User: The target is a bacterial 4Fe-4S Mo/W bis-MGD-type domain-containing protein.

Target sequence: METRELICIGCPMGCPLKVEMENGEVVSVSGNTCKRGDVYARKEVTNPTRIVTSSVIVEGGSLAAVSVKTKEDIPKGKIFDIMKELKGVKVNAPVHIGDVILSNVAGTGVDIIATKNVL

Starting minibinder: NIERAALELAPLFLGDEDAEFKIINARKRRDDDRYIEVTVVVDYKDGREYFVFVYDPENDIFWMEEQ

The two are predicted to dock like this:
Amino acid sequence: METRELICIGCPMGCPLKVEMENGEVVSVSGNTCKRGDVYARKEVTNPTRIVTSSVIVEGGSLAAVSVKTKEDIPKGKIFDIMKELKGVKVNAPVHIGDVILSNVAGTGVDIIATKNVL
Amino acid sequence: NIERAALELAPLFLGDEDAEFKIINARKRRDDDRYIEVTVVVDYKDGREYFVFVYDPENDIFWMEEQ
């Protein structure tokens, strides 16, 4: 029986979680105050993924930047590569919610999309 | 740098430019001390919400993670 200790990232409370594993499989999760902590813990020890939100520079718009995110979750180990591809990216206004800013980012098969209108 | 980046970018990330944003904590990440976790409180008209951002001071990169 192996034990992993995690801090839940599902909310700012940061519940301390305890995951018990046997033969690489999750046996139990404890310490969670809600179902989100249980789901997070099971996924984190087997297949850690994230939705990543950041921003890119907007030229000629009402705002100098626009928020963007990965359209779907991506492997946690790819975040650095994704952020390197986003560094220095500029787009021209207008920007609409859902516009693809980068396609197939860092070879993940997932697009980066805008999450705000900037006119 | 952390304070400026968080206060300038958080409104753009969250899409509410009228809300008040304050940094309430900044600490190195427990599992990777290259990164800093910045906790921001946002005071809305009808409530308060907390967000955690991740900052990479070496590369000057700022993002938020969700699962």

All structures and binding changes here are computational predictions, and none has been confirmed by measurement.

Is binding gained or reduced with Glu17Trp and Glu66Tyr in the binder?

Expert: Reduced, by prediction, so the starting design remains the running best. Glu17 is in a loop with no steady target contact. Glu66, on the binder's fourth strand, pairs its backbone with the target's Ile51 and packs against it. The mutant has no reliable bound structure, so it is unclear which aromatic replacement is responsible.

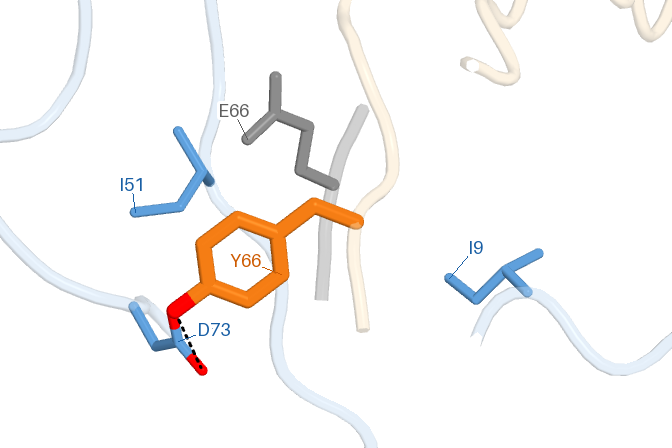
Glu66Tyr near the target's Ile9, Ile51 and Asp73, with the old side chain gray, the new one orange and target residues blue. Only one of the repeated predictions is pictured each time, with dashes for its possible hydrogen bonds; some don't hold up in repeat predictions, and the text doesn't count them.

User: I'm worried Leu12Ile and Phe13Leu might wreck binding. Should I be?

Expert: No, they are predicted to enhance it, and this mutant becomes the running best. Both lie in the binder's first helix. Leu12 only grazes the target's Ala65 and Ser67, whereas Ile12 packs against Val66 and Ser67. Leu13 keeps the phenylalanine's contacts with the target's Ser54 and Ser55 and adds Thr53. Branched aliphatic side chains may fit these strands more snugly, though neither substitution can be credited alone.

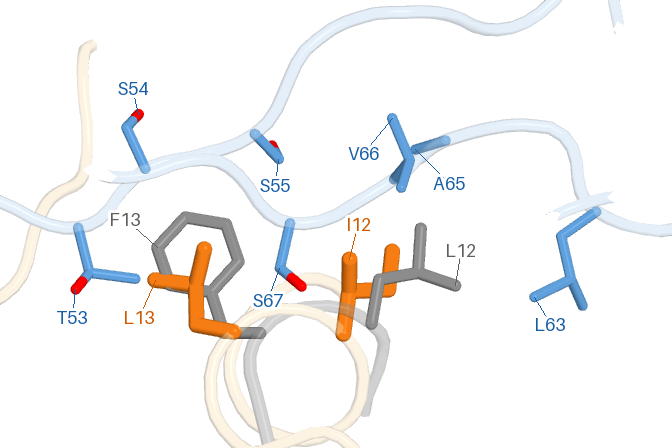
Leu12Ile and Phe13Leu beside the target's Thr53 to Ser55 and Ala65 to Ser67.

User: Are Tyr50Leu and Ile61Ala tolerated without loss of affinity?

Expert: No, predicted affinity falls sharply, and both are dropped. The binder's Tyr50, on the third strand, has no steady contact in the running best, but Ile61, on the fourth, packs against the target's Met83 and Lys87. The mutant cannot be placed with confidence. Alanine would remove most of that hydrophobic contact, which is a plausible cause.

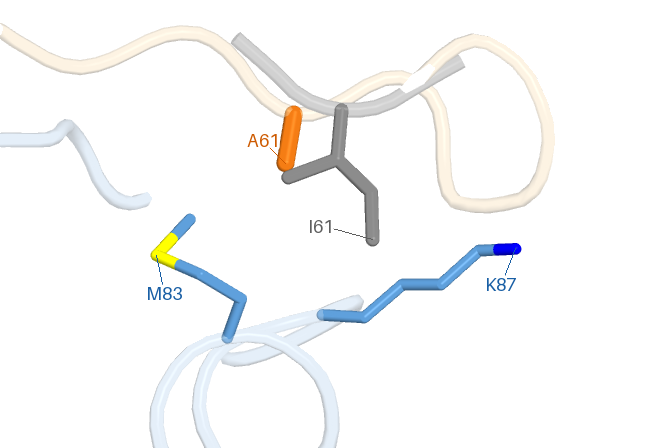
Ile61Ala, overlaid on the earlier pose, with the target's Met83 and Lys87.

User: True or false: Arg27Ile with Tyr50Thr strengthens binding to the target.

Expert: False; predicted binding is essentially unchanged, and the running best stays. These positions, on the binder's first and third strands, make no steady target contact before or after. The interface apparently needs neither the arginine's charge nor the tyrosine's ring.

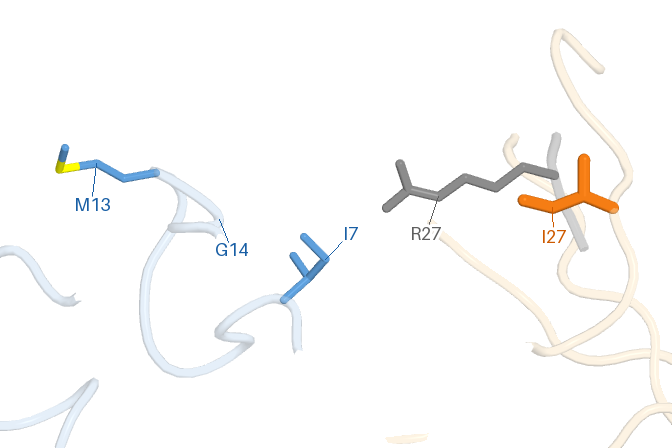
Arg27Ile with the target's Ile7, Met13 and Gly14.

User: Is binding gained or reduced with Tyr50Leu and Met64Leu?

Expert: Reduced in the prediction, so neither is kept. Leu50 just brushes the target's Pro12 and Gly14. On the fourth strand, Leu64 retains methionine's backbone hydrogen bond and packing with the target's Thr53. Elsewhere, the binder's Ile12 loses the target's Ser67, and the binder's Arg29 comes close to the target's Lys76. Lost packing and repulsion between positive charges could explain the decline.

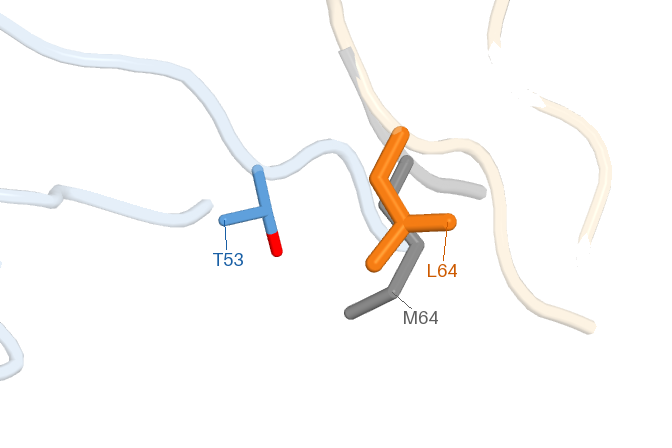
Met64Leu beside the target's Thr53.

User: Should I worry that Leu13Ala and Glu66Asp might wreck binding?

Expert: Yes, binding is predicted to worsen greatly, and the running best is unchanged. The binder's Leu13 covers the target's Thr53, Ser54 and Ser55, while Glu66 pairs with the backbone of Ile51. No dependable pose emerges for the mutant. Alanine offers less packing surface and aspartate is a poorer strand former than glutamate, so either could contribute.

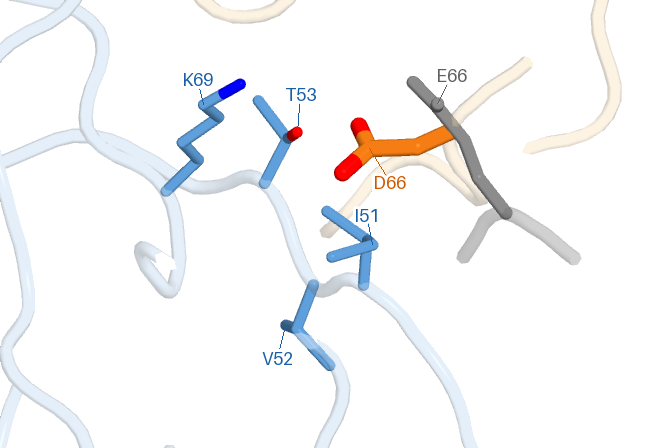
Glu66Asp, overlaid on the earlier pose, near the target's Ile51, Val52, Thr53 and Lys69.

User: Are Phe62Trp and Gln67Asn tolerated without loss of affinity?

Expert: Yes, and predicted affinity even improves greatly, making this the running best. On the fourth strand, Trp62 keeps phenylalanine's backbone hydrogen bond to the target's Ser54. At the binder's C-terminus, Gln67 only skims the target's Tyr40 and nearby residues, whereas the shorter Asn67 packs against Tyr40. The binder's Ile12 loses the target's Ser67. A better seated terminus may help, but the contacts do not fully explain so large a gain.

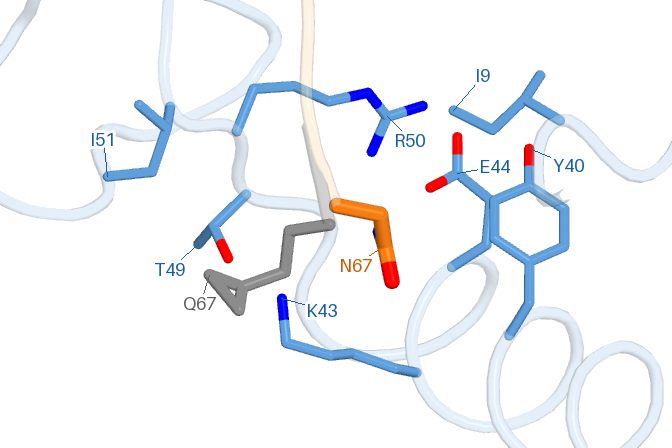
Gln67Asn among the target's Ile9, Tyr40, Lys43, Thr49 and Arg50.

User: True or false: Arg29Asn with Ile61Leu strengthens binding.

Expert: False; predicted binding gets much weaker, and both are discarded. The binder's loop position 29 has no steady contact with either side chain. Leu61 packs against the target's Met83 and Lys87 just as isoleucine does, although the binder's Ile12 loses the target's Ala65. That hardly accounts for the drop. Isoleucine's branch next to the backbone favors strands, which may matter here.

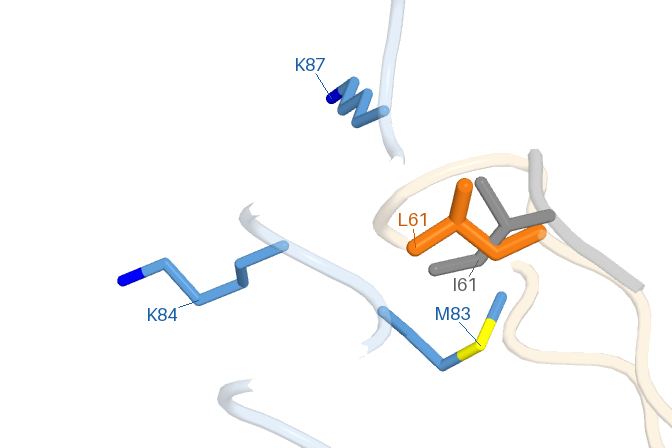
Ile61Leu with the target's Met83, Lys84 and Lys87.

User: Is binding gained or reduced with Asp56Tyr and Glu65Asp?

Expert: Greatly reduced, by prediction, so the running best stands. The binder's Asp56, on the third strand, lightly touches the target's Phe80. Glu65, on the fourth, forms a salt bridge with the target's Arg50 and packs against Arg50 and Ile79. The mutant's placement is uncertain. Aspartate keeps the charge but has less reach, and tyrosine may crowd the interface.

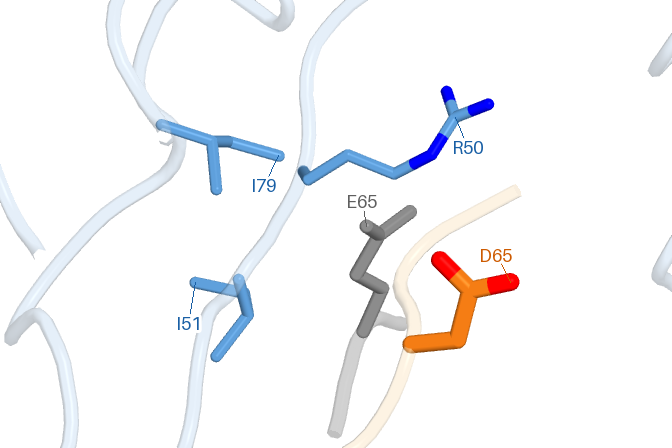
Glu65Asp, overlaid on the earlier pose, with the target's Arg50, Ile51 and Ile79.

User: I'm worried Met64Arg and Glu66Gln might wreck binding. Should I be?

Expert: Yes, a large loss is predicted, and neither is carried forward. The binder's Met64 and Glu66 pair with the backbone of the target's Thr53 and Ile51, respectively, and Met64 also packs against Thr53. The mutant finds no convincing pose. A charged arginine may be ill suited to the space methionine fills, but this pair cannot isolate that effect.

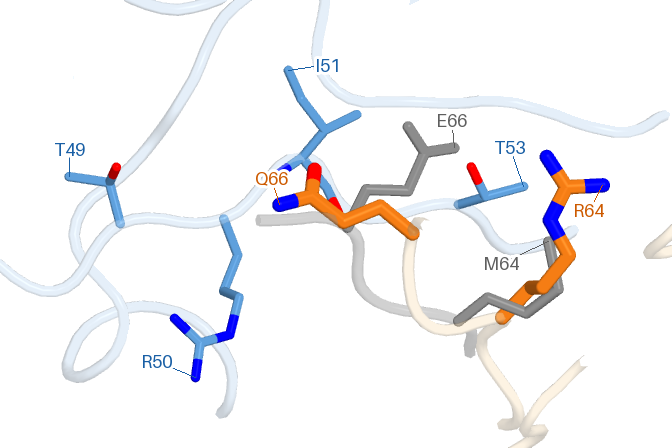
Met64Arg and Glu66Gln, overlaid on the earlier pose, along the target's Thr49, Arg50, Ile51 and Thr53.

User: Are Leu9Ala and Glu65Asp tolerated without loss of affinity?

Expert: No, predicted affinity drops, so the running best stays. In the binder's first helix, Ala9 gives up leucine's faint contact with the target's Ser55. Asp65 keeps the salt bridge and packing with the target's Arg50 but no longer reaches Ile79. The binder's Leu13 gains packing on the target's Thr53, and its Tyr35 gains packing and a hydrogen bond with Phe80, without compensating. Both Asp65 mutants fare worse, suggesting glutamate's length matters as well as its charge.

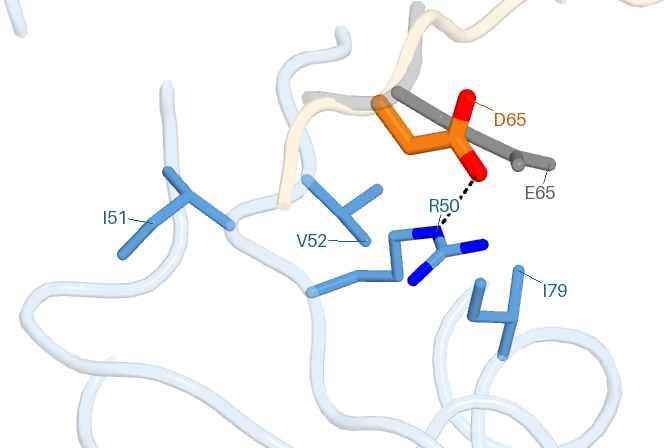
Glu65Asp beside the target's Arg50, Ile51, Val52 and Ile79.

User: True or false: Arg30Lys with Asn59Gln strengthens binding.

Expert: True, predicted binding improves, and this becomes the running best. Both are in binder loops, and position 30 makes no steady contact either way. Asn59 hydrogen-bonds to the target's Lys84. The longer Gln59 bonds to the backbone of Phe80 and Lys84, packs against Phe80, Met83 and Lys84, and uses its own backbone to bond to Lys87. The binder's Asp60 also gains a backbone hydrogen bond and a salt bridge with Lys87. Glutamine's reach toward this helix probably drives the gain.

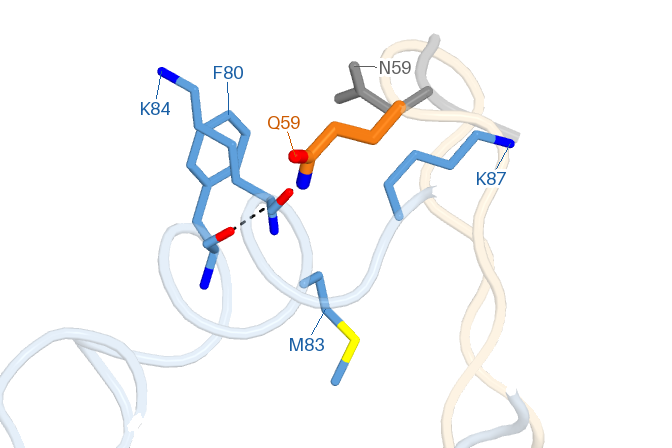
Asn59Gln against the target's Phe80, Met83, Lys84 and Lys87.

User: Is binding gained or reduced with Lys22Arg and Gln59Asn?

Expert: Reduced, as modelled, so both are dropped. Position 22, on the binder's first strand, has no steady contact before or after. Asn59 loses glutamine's hydrogen bonds and merely grazes the target's Phe80 and Lys87. The binder's Asp60 lets go of Lys87, and its Asn67 loses packing on the target's Ile9. This supports the idea that position 59 needs the longer amide.

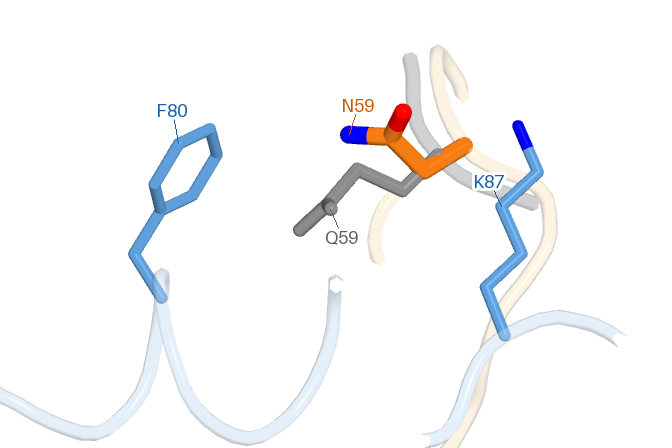
Gln59Asn, with the old binder overlaid on the new pose, near the target's Phe80 and Lys87.

User: Should I worry about Gln59Asn together with Glu66Gln?

Expert: Yes, binding is predicted to worsen, and the running best holds. Asn59 again only brushes the target's Phe80 and Lys87, the binder's Asp60 loses its bonds to Lys87, and Ile12 comes off the target's Ala65. Gln66 preserves the backbone pairing with the target's Ile51, so the shortened residue 59 is the likelier cause. That preserved pairing also casts more suspicion on arginine in the earlier Met64Arg and Glu66Gln mutant.

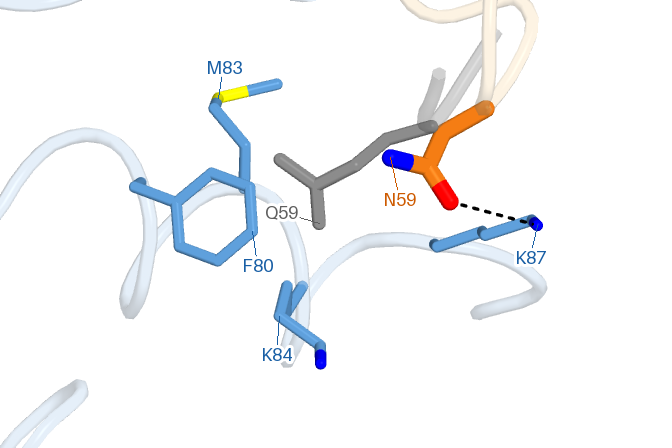
Gln59Asn with the target's Phe80, Met83, Lys84 and Lys87.

User: Are Tyr35Phe and Ile61Leu tolerated without loss of affinity?

Expert: No, much of the predicted affinity is lost, and neither is kept. In a binder loop, Phe35 packs against the target's Phe80, which tyrosine scarcely touches. However, Ile61 now contacts the target's Met83, Leu86 and Lys87, and leucine misses Leu86. The binder's Gln59 loses its bonds to the backbone of Phe80 and Lys84, and Ile12 loses Ala65. With both Leu61 mutants faring badly, side-chain shape seems important here.

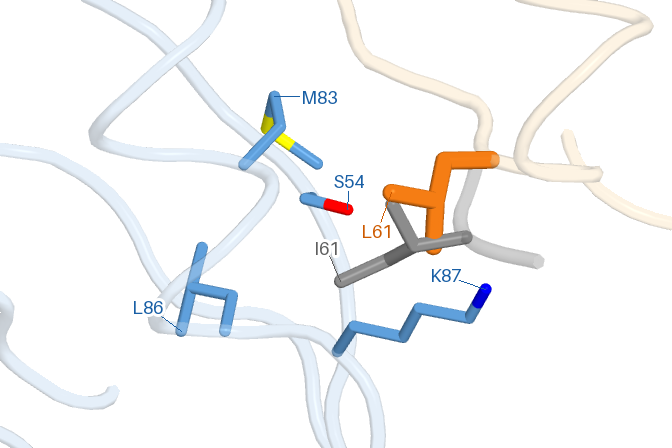
Ile61Leu among the target's Ser54, Met83, Leu86 and Lys87.

User: True or false: Ile61Leu with Met64Arg strengthens binding.

Expert: False; binding is expected to be far weaker, leaving the running best in place. The substitutions alter the binder residues that pack against the target's helix at Met83, Leu86 and Lys87 and its strand at Thr53. No trustworthy complex is predicted. Each has already appeared in a much weaker mutant, so both may contribute.

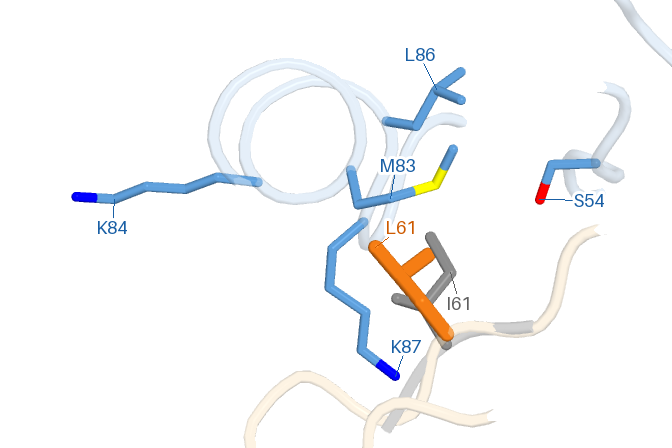
Ile61Leu, overlaid on the earlier pose, near the target's Ser54, Met83, Leu86 and Lys87.

User: Is binding gained or reduced with Tyr35Arg and Glu66Asn?

Expert: Sharply reduced in the prediction, so both are set aside. The binder's Tyr35 lies at the edge of the target's Phe80, and Glu66 pairs with Ile51. The mutant has no well-defined pose. Asparagine, like aspartate, may weaken the strand, while arginine adds positive charge near a lysine-rich target helix. Their effects cannot be separated.

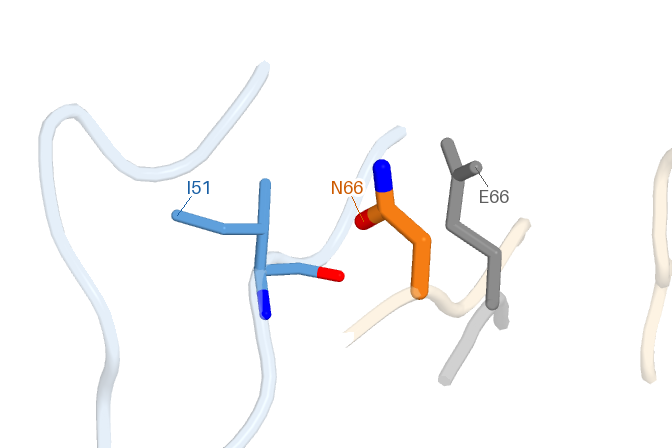
Glu66Asn beside the target's Ile51.

User: I'm worried Ile61Tyr and Glu66Asp might wreck binding. Should I be?

Expert: Yes, binding is predicted to worsen greatly, and neither is adopted. The binder's Ile61 packs against the target's Met83, Leu86 and Lys87, and Glu66 pairs with Ile51, but the mutant cannot be positioned reliably. Tyrosine may be too bulky for isoleucine's place, and aspartate may loosen the strand's other end.

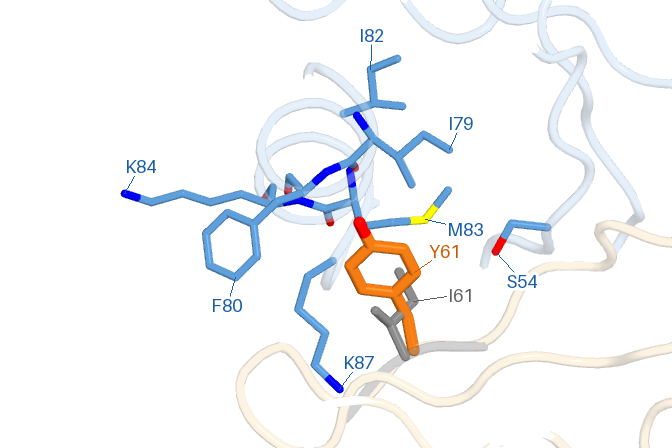
Ile61Tyr, overlaid on the earlier pose, near the target's Ser54, Phe80, Met83 and Lys87.

User: Which design comes out best overall?

Expert: The one carrying Leu12Ile, Phe13Leu, Arg30Lys, Asn59Gln, Phe62Trp and Gln67Asn. It is predicted to bind far better than the start, with a confidently modelled interface.

Its sequence: NIERAALELAPILLGDEDAEFKIINARKRKDDDRYIEVTVVVDYKDGREYFVFVYDPEQDIWWMEEN

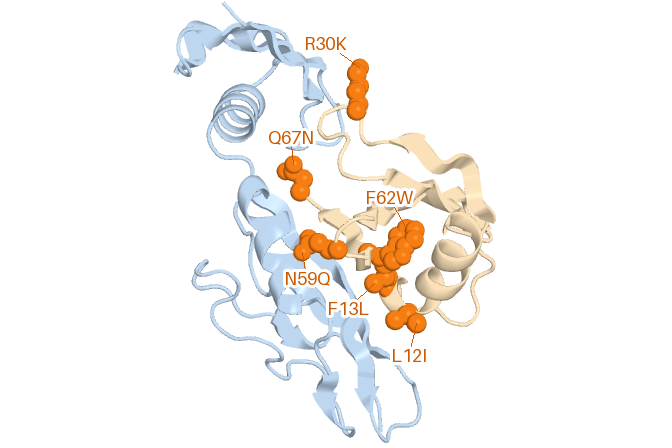
The whole final complex, with the target pale blue, the binder pale orange and the side chains that differ from the start as orange spheres.

User: What does this target want from a binder?

Expert: The predictions favor a binder strand running along the target's Ile51 to Ser54, held by backbone hydrogen bonds from Trp62, Met64 and Glu66. Its side chains supply hydrophobic packing: Ile61 against the target's Met83, Leu86 and Lys87, Met64 against Thr53, and Trp63, which is never varied, against Val52, Ile79 and Met83.

They also favor polar side chains with enough reach. The binder's Gln59 bonds to the target's helix at Phe80 and Lys84, and Glu65 spans Arg50 and Ile79. The binder's Asp31 and Asp60 form salt bridges with the target's Lys76 and Lys87. Around this core, aliphatic Ile12 and Leu13 rest on the target's Ala65 and Ser54, and the small Asn67 on Ile9. Trp62 and Asn67 bring the largest predicted gain, but only as a pair is their benefit known.

The predictions discourage shortening the binder's residues 59 and 65, putting alanine, leucine or tyrosine at 61, leucine or arginine at 64, alanine at 13, and aspartate, asparagine or tyrosine at 66. Every mutant carries paired substitutions, so the firmest warnings are those that recur, especially Ile61Leu, Gln59Asn and Glu65Asp.